# Fitting a nanobody to a bacterial lipoprotein-sorting protein

The target, a bacterial outer membrane lipoprotein-sorting protein, poses a problem of mixed chemistry. Its site spreads across strands and neighboring loops, where tryptophans and leucines lie among acidic and basic side chains. A binder has to cover the greasy patches without stranding a charge. All structures and binding effects here come from computation, not measurement.

Target sequence: MGRAGLFFAVLLCLAPAVRAARQESSSEVKTLLDKVDRLYRSDRSWAQIQMEVITPDWRRTLLMDCWTEGLGKTFIRVLSPARDAGAATLRNGSEMWNYFPKINKVMKVPPSMMMGAWMGSDFTNDDLVKESTLINDYYGEFFVPAAPDAALHYLRLKPRQETISLWGAIELVIRRSDLLPVREDYYDEKGRLQRTMEFTDTAEMGGRTMPRVMKMVPLSKAGHSTVIRYLDARFDEALPGDTFTLRNLQRAKTNK

Starting nanobody: QVQLVESGGGLVQAGGSLRLSCAASGFTYTGGLRRWYRQAPGKEREWVAAIAGRFGDTYYADSVKGRFTISRDNAKNTVYLQMNSLKPEDTAVYYCNVPDPFGPGGGREYWGQGTQVTVSA

Computed backbone of the complex, before any changes:
């Protein structure tokens, strides 16, 4: 009894509680996520975009300039149509402000409104302020869908335990030939599909091959969609030093 | 130094056509936004048409859709406005506009001097 008890106690002492290692995606999955994370982003960027917001009752098309620096700074200004021109969004870290030219007001977006629509689109304010990346904030693995296409990769992404996310899962579809995204499906924490994003119209911009069209469709709102079309993009070019400021946000239309 | 020079304005009878040109110098973006505006006497300047992006997406004010066509020649750094089926209400000074997204404040705009278009009844 003493030898078996001592051996058993020694064996239990030599097998201490193993700390749960952070679950890591495979090297191949990490490579794919890093490429997707960097596709529309760099240390500095500019893009000219068209955003079309479609509902059963109305449709609105905005032409905008978008500037970014790192993960933390975004500035977006509407160029047209005339009735919306000068409307702007400044994001700095987790803070976000909108400028409304018709009333000449800057309004900070309160935390309680982060799930609200950005400029009436199917994108939320939270979509603009998150400093998240797929590679850092999600664990991903390949999966086999009901109707697999041999030309595609299928990745299921789950938020890491330390990640605060709206999404319980993201399913990412990537074309094997060029490693470009084709589709992202967003599921809530209860596994219900909430929105889809499709990537189309691959083109060369700013020295990159990238999808120029992104269509966001919320499943809870029949007939609603938002279509982003990249009209041009530049990466790693110098930006004006005053780009990401509250002063720039309030800048009235110049050049009468 | 960026300069914009409009040409092609003139006097034309209703139902006629004109082609405006805007030659840019010192500006090298082929994907840059190029716009036409007009200002009639006693009225505010109004947007007419735009061509944007490296693939030449086009946009028109409702008042000119189907009658006006914006186009460009990137090799000549020139933008055009073909104006067909002209009406007396199209009478205005027409201005070329080019925003520079890399200018101070995330956008300096350049304007030409304008070219007069007069449409007689």
């Amino acid at each position: 009894m003493g030898r078996a008890g001592l051996f058993f106690a020694v064996l239990l002492c030599l097998a201490p509680a193993v700390r749960a290692a952070r679950q890591e995606s495979s090297s191949e999955v990490k490579t794919l996520l890093d490429k997707v994370d960097r596709l529309y982003r760099s240390d500095r960027s500019w893009a000219q975009i068209q955003m079309e917001v479609i509902t059963p009752d109305w449709r609105r098309t905005l032409l905008m300039d978008c500037w970014t620096e790192g993960l933390g700074k975004t500035f977006i200004r509407v160029l047209s149509p005339a009735r919306d021109a000068g409307a702007a969004t400044l994001r700095n870290g987790s803070e976000m402000w909108n400028y409304f030219p018709k009333i000449n007001k800057v309004m900070k977006v309160p935390p309680s409104m982060m799930m609200g629509a950005w400029m009436g689109s199917d994108f939320t304010n939270d979509d603009l302020v998150k400093e998240s990346t797929l590679i850092n904030d999600y664990y991903g693995e390949f999966f086999v869908p009901a109707a697999p296409d041999a030309a595609l990769h299928y990745l299921r992404l789950k938020p890491r335990q330390e990640t605060i996310s709206l999404w319980g899962a993201i399913e990412l579809v990537i074309r094997r030939s060029d490693l470009l995204p084709v589709r992202e499906d967003y599921y809530d924490e209860k596994g219900r599909l909430q929105r889809t994003m499709e990537f189309t119209d691959t083109a060369e911009m700013g020295g990159r091959t990238m999808p120029r069209v992104m269509k966001m469709v919320p499943l809870s709102k029949a007939g609603h969609s938002t279509v982003i079309r990249y009209l041009d993009a530049r990466f790693d070019e110098a930006l004006p030093g005053d780009t990401f400021t509250l002063r720039n946000l309030q800048r009235a239309k110049t050049n009468k | 130094q960026v300069q914009l020079v409009e040409s092609g304005g003139g006097l034309v009878q209703a139902g006629g056509s004109l082609r405006l040109s805007c030659a840019a110098s010192g500006f090298t973006y082929t994907g840059g936004l190029r716009r036409w505006y007009r200002q009639a006497p006693g009225k505010e300047r109004e947007w007419v048409a735009a061509i944007a992006g490296r693939f030449g997406d086009t946009y028109y004010a409702d008042s000119v859709k189907g009658r006006f066509t914006i186009s460009r020649d990137n090799a000549k750094n020139t933008v055009y406005l073909q104006m067909n089926s002209l009406k007396p209400e199209d009478t205005a000074v027409y201005y070329c506009n080019v925003p520079d997204p890399f200018g101070p404040g995330g956008g300096r705009e350049y304007w030409g001097q304008g070219t007069q278009v007069t449409v007689s009844a």

Numbering runs sequentially along each chain, not by an antibody scheme. Replacements are all in the binder, and each candidate is built on and compared with the best design so far.

## Arginine in place of Gly105

In CDR3, the backbone of Gly105 hydrogen-bonds to the target's Arg77, Asp242 and Asn248. Arginine here is predicted to diminish binding. It gains contact with target Arg251 but loses the Arg77 bond and approaches Arg247, so repulsion between like charges may contribute.

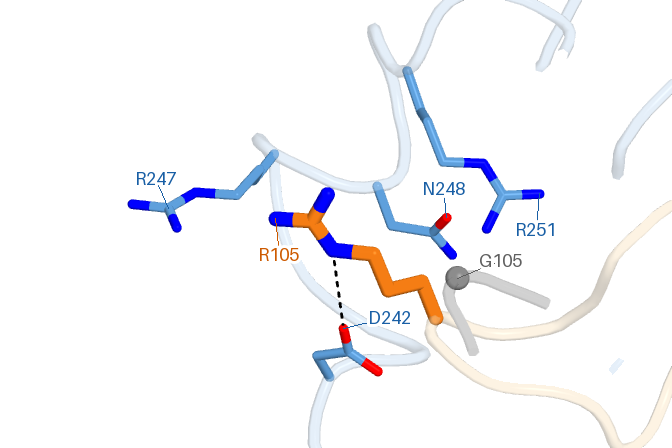
Arginine in place of Gly105 near target Asp242, Arg247, Asn248 and Arg251, with the old residue gray, the new orange and the target's blue. Each close-up shows one of several predicted models, with close polar atoms joined by dashes; some don't hold up in repeat predictions, and the text doesn't count them.

## Proline in place of Gly107

Gly107, in CDR3, only grazes the target's Trp67. The proline candidate is far inferior by the score and yields no reliable pose. The loop may need a backbone shape that proline's ring forbids.

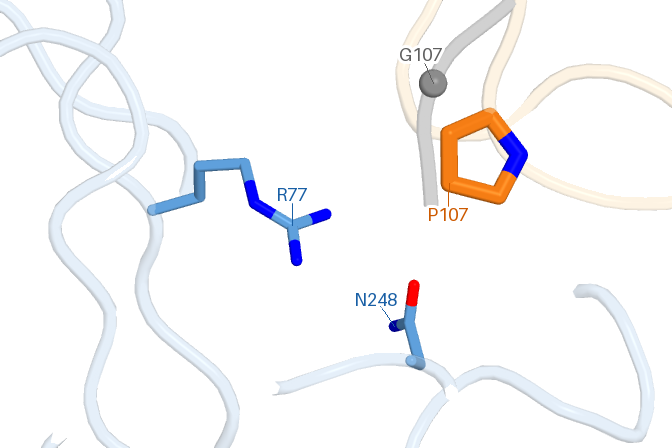
Proline in place of Gly107, laid onto the earlier pose, with target Arg77 and Asn248.

## Tyrosine in place of Glu109

Glu109 of CDR3 brushes the target's Thr254 and Asn255. With tyrosine, the nanobody is predicted to bind much worse. No dependable pose emerges, and the faint original contacts do not explain why.

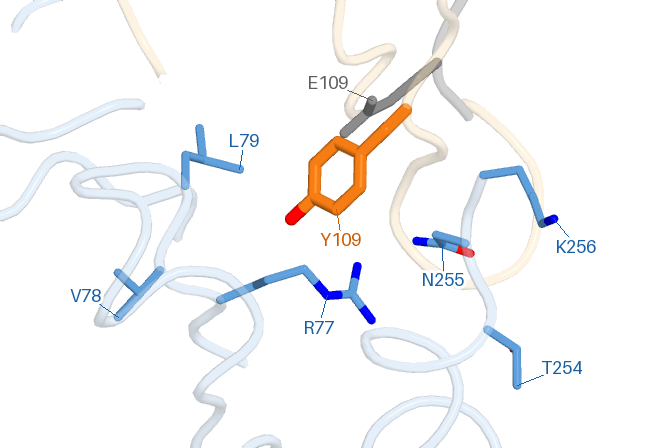
Tyrosine in place of Glu109, with target Arg77, Leu79, Thr254, Asn255 and Lys256.

## Arginine in place of Pro99

Pro99, early in CDR3, has no lasting contact with the target. Arginine is predicted to boost binding greatly, and this candidate becomes the best design so far. Arg99 forms a salt bridge with target Asp65 and packs against Leu79. It probably suits the spot by pairing a charged tip with a long, greasy stem. Elsewhere in the binder, Gly53 gains a backbone hydrogen bond to target Gln48, while Pro101 stops packing on target Trp67.

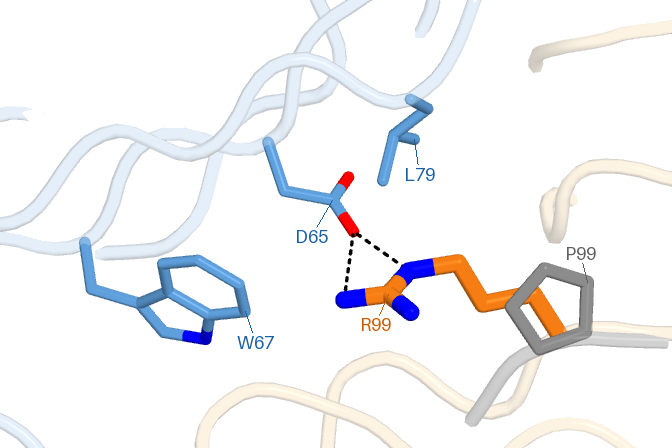
Arginine in place of Pro99, with target Asp65, Trp67 and Leu79.

## Aspartate in place of Gly53

Gly53, in CDR2, now bonds through its backbone to the target's Gln48. Aspartate leaves the score about level, so the glycine stays. Asp53 finds no steady partner, and binder Arg54 loses hydrogen bonds to target Glu204 and Leu231. New contacts, including binder Leu33 with target Gln48, may compensate.

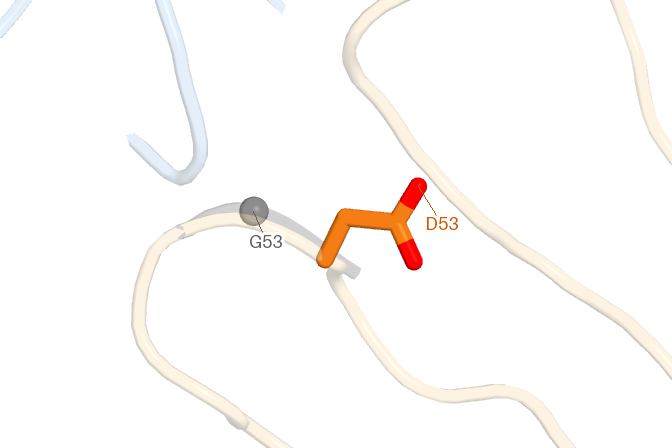
Aspartate in place of Gly53, with the old binder laid onto the new pose and no target residue close enough to draw.

## Isoleucine in place of Leu33

Leu33 of CDR1 rests against the target's Leu79. Isoleucine is computed to be unfavorable. It packs on target Gln48 and Leu63 instead, perhaps because a side chain branched nearer the backbone cannot also reach Leu79.

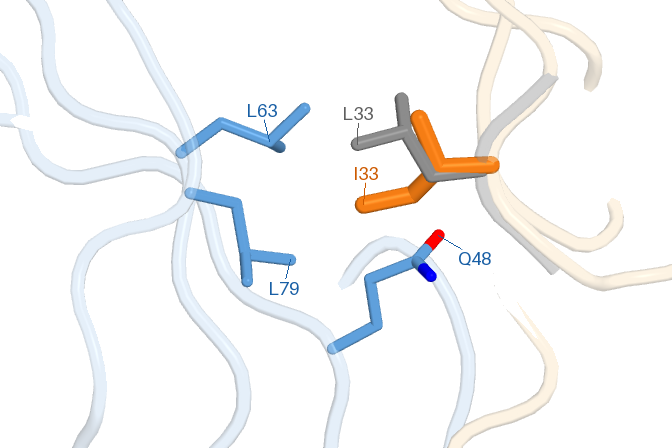
Isoleucine in place of Leu33, with target Gln48, Leu63 and Leu79.

## Methionine in place of Leu33

Methionine goes into the same position, where leucine meets the target's Leu79. Predicted binding is essentially unchanged, and leucine is kept. The flexible chain reaches target Gln48 and Leu63 while retaining Leu79. Together with isoleucine, this suggests that holding Leu79 matters more at this stage than adding neighbors.

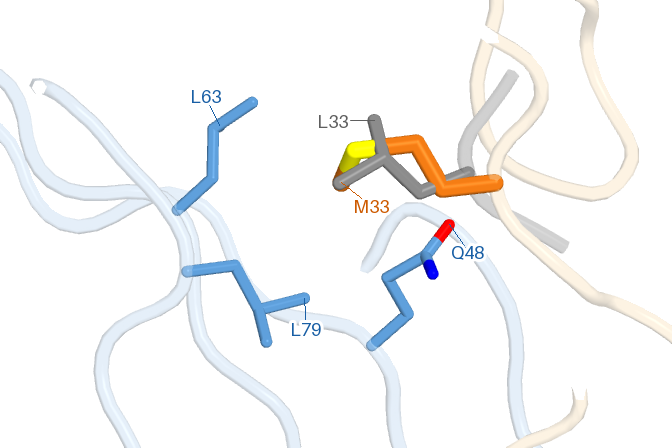
Methionine in place of Leu33, with target Gln48, Leu63 and Leu79.

## Leucine in place of Pro101

Pro101, in CDR3, packs on the target's Trp46 and makes a backbone hydrogen bond to its Trp67. Leucine is expected to hurt badly. The complex has no trustworthy pose, which suggests that proline supplies a loop shape as well as a nonpolar surface.

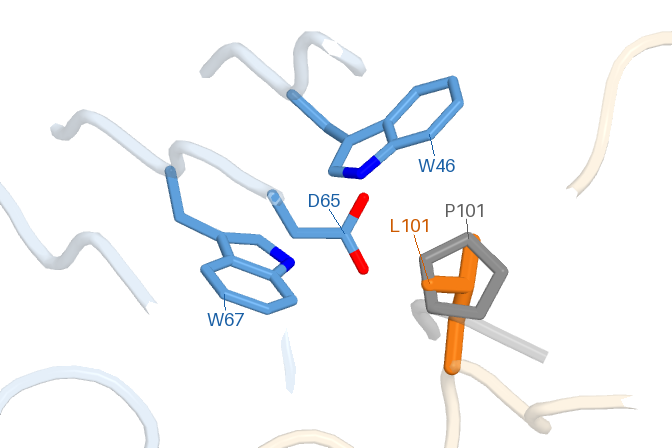
Leucine in place of Pro101, laid onto the earlier pose, with target Trp46, Asp65 and Trp67.

## Aspartate in place of Ala52

Ala52 of CDR2 lies at the edge of contact with the target's Gln48 and Leu231. Aspartate is computed to be highly unfavorable, and the pose becomes uncertain. A carboxylate here might be cut off from water with no positive partner.

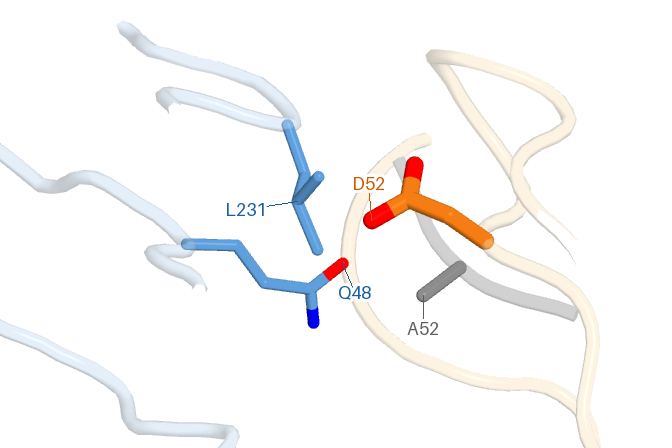
Aspartate in place of Ala52, laid onto the earlier pose, with target Gln48 and Leu231.

## Phenylalanine in place of Gly32, alanine in place of Gly106

Gly32 in CDR1 skims the target's Gln48, and Gly106 in CDR3 makes a backbone hydrogen bond to its Asn248. The pair is superior by the score and joins Arg99 in the best design so far.

Ala106 trades that bond for packing on target Trp67, Pro240 and Thr243, plausibly filling a small hollow, while Phe32 only brushes Arg234. The binder's Tyr29 and Arg54 form new contacts with target Asp232, though its Leu33 leaves Leu79 and its Gly53 loses the Gln48 bond. Neither replacement is tested alone, so the credit cannot be divided.

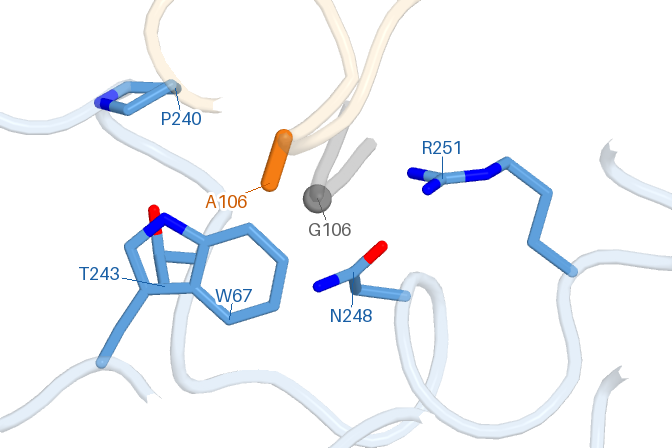
Alanine in place of Gly106, with target Trp67, Pro240, Thr243, Asn248 and Arg251.

## Histidine in place of Phe32, leucine in place of Phe102

Phe32 makes glancing contact with the target's Arg234, whereas Phe102 in CDR3 packs on its Trp46, Arg234 and Leu239. The candidate is predicted to bind about equally well and is not adopted. His32 remains peripheral, and Leu102 keeps Trp46 and Arg234 while exchanging Leu239 for Glu237. An aromatic ring seems optional at 102.

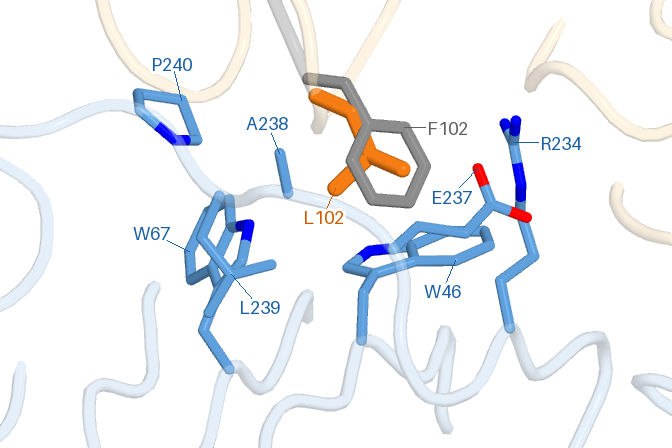
Leucine in place of Phe102, with target Trp46, Arg234, Glu237 and Leu239.

## Serine in place of Tyr29, leucine in place of Phe55

Tyr29 in CDR1 hydrogen-bonds to the target's Asp232 and packs there and on Arg234. Phe55 in CDR2 covers target Ala203, Met205 and Arg212. Together the replacements are predicted to diminish binding sharply. Ser29 has no steady contact, and Leu55 retains only Arg212. Lost aromatic surface is the likely cause, though either position could dominate.

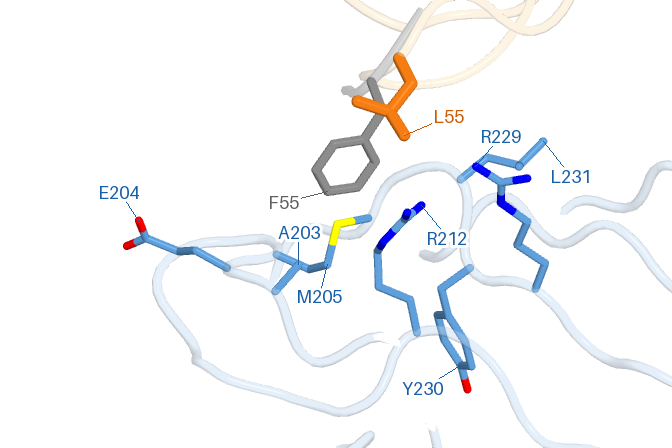
Leucine in place of Phe55, with target Ala203, Met205, Arg212 and Leu231.

## Tyrosine in place of Phe102

Phe102 sits against the target's Trp46, Arg234 and Leu239. Tyrosine is expected neither to help nor to hurt appreciably, so phenylalanine remains. The new ring preserves those contacts and adds target Glu237, suggesting room for a hydroxyl but little reward for it.

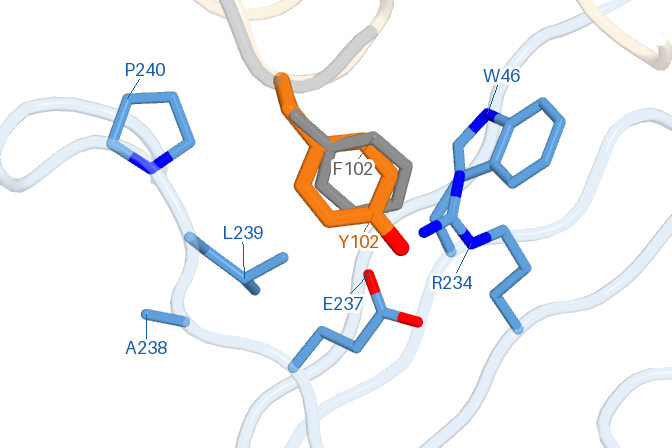
Tyrosine in place of Phe102, with target Trp46, Arg234, Glu237 and Leu239.

## Valine in place of Pro101

In the best design so far, Pro101 packs on the target's Trp46 and Trp67 and keeps its backbone bond to the latter. The valine candidate is predicted to bind far worse. It still touches both tryptophans, but the hydrogen bond disappears and binder Ala106 loses target Thr243. As with leucine, a nonpolar side chain apparently cannot substitute for proline's control of the backbone.

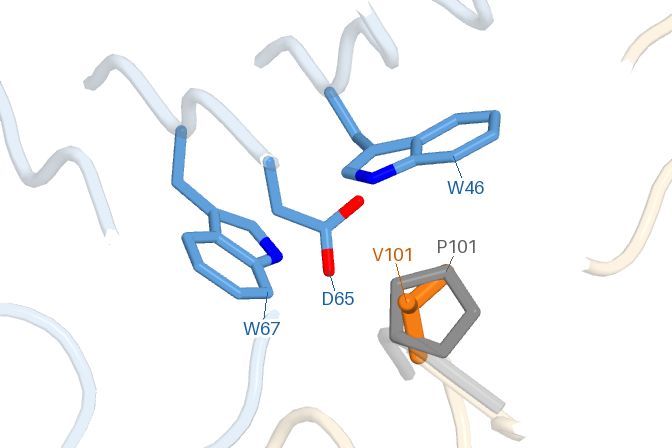
Valine in place of Pro101, with target Trp46, Asp65 and Trp67.

## Lysine in place of Arg35, leucine in place of Ala52

Arg35 in CDR1 now has only marginal contact with the target's Leu79, as Ala52 does with its Gln48 and Leu231. This combination is inferior by the score. Lys35 has no stable partner, while Leu52 packs on target Gln48, Leu63 and Leu231. The binder's Leu33 and Tyr59 lose packing, so the leucine may crowd its neighbors, although lysine could also be responsible.

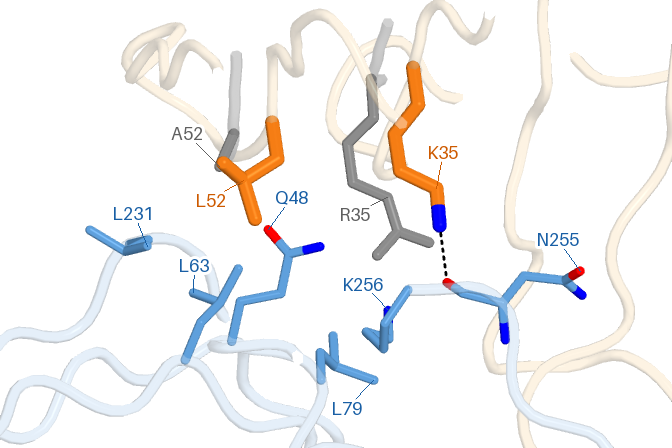
Leucine in place of Ala52 and lysine in place of Arg35, with target Gln48, Leu63, Leu79 and Leu231.

## Phenylalanine in place of Gly103

Gly103 of CDR3 scarcely meets the target's Pro240. Phenylalanine is expected to hurt binding. The ring adds no real packing, while binder Tyr59 loses its hydrogen bond to target Gln50 and binder Ala106 loses target Thr243. Giving up glycine's flexibility may shift the fit.

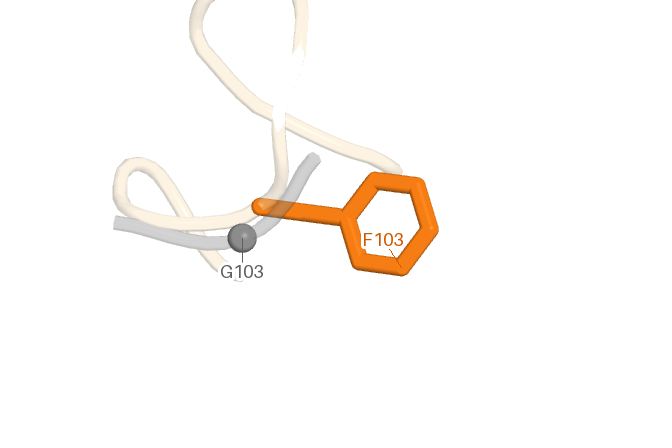
Phenylalanine in place of Gly103, with no target residue close enough to draw.

## What this target wants from a binder

The best design overall carries Phe32, Arg99 and Ala106. It has a confidently modelled interface and is predicted to bind far better than the starting nanobody.

Final nanobody: QVQLVESGGGLVQAGGSLRLSCAASGFTYTGFLRRWYRQAPGKEREWVAAIAGRFGDTYYADSVKGRFTISRDNAKNTVYLQMNSLKPEDTAVYYCNVRDPFGPGAGREYWGQGTQVTVSA

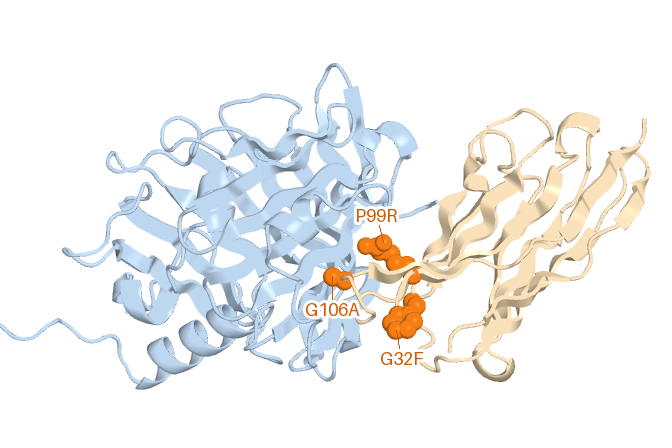
The whole final complex, with the target pale blue, the binder pale orange and the changed side chains as orange spheres.

In CDR3, the predictions favor arginine at 99 to pair with target Asp65, and proline at 101 against the target's Trp46 and Trp67. Position 102 suits a large, mostly nonpolar side chain, with some latitude in shape. Alanine at 106 is favored in combination with Phe32.

In the other loops, they favor keeping the aromatic pair of Tyr29, by target Asp232 and Arg234, and Phe55, over target Met205 and Arg212. Position 33 suits leucine or methionine near target Leu63 and Leu79. The modelled interface also draws on binder Arg54's backbone bonds, Asp57's salt bridge to target Arg212 and Tyr59's hydrogen bond to target Gln50, though none of these residues is varied.

The predictions argue against isoleucine at 33, charge or possibly bulk at 52, and replacing Pro101 or putting tyrosine at 109. They also favor leaving the glycines at 103, 105 and 107 intact, since a residue that hardly touches the target may still shape the loop that does.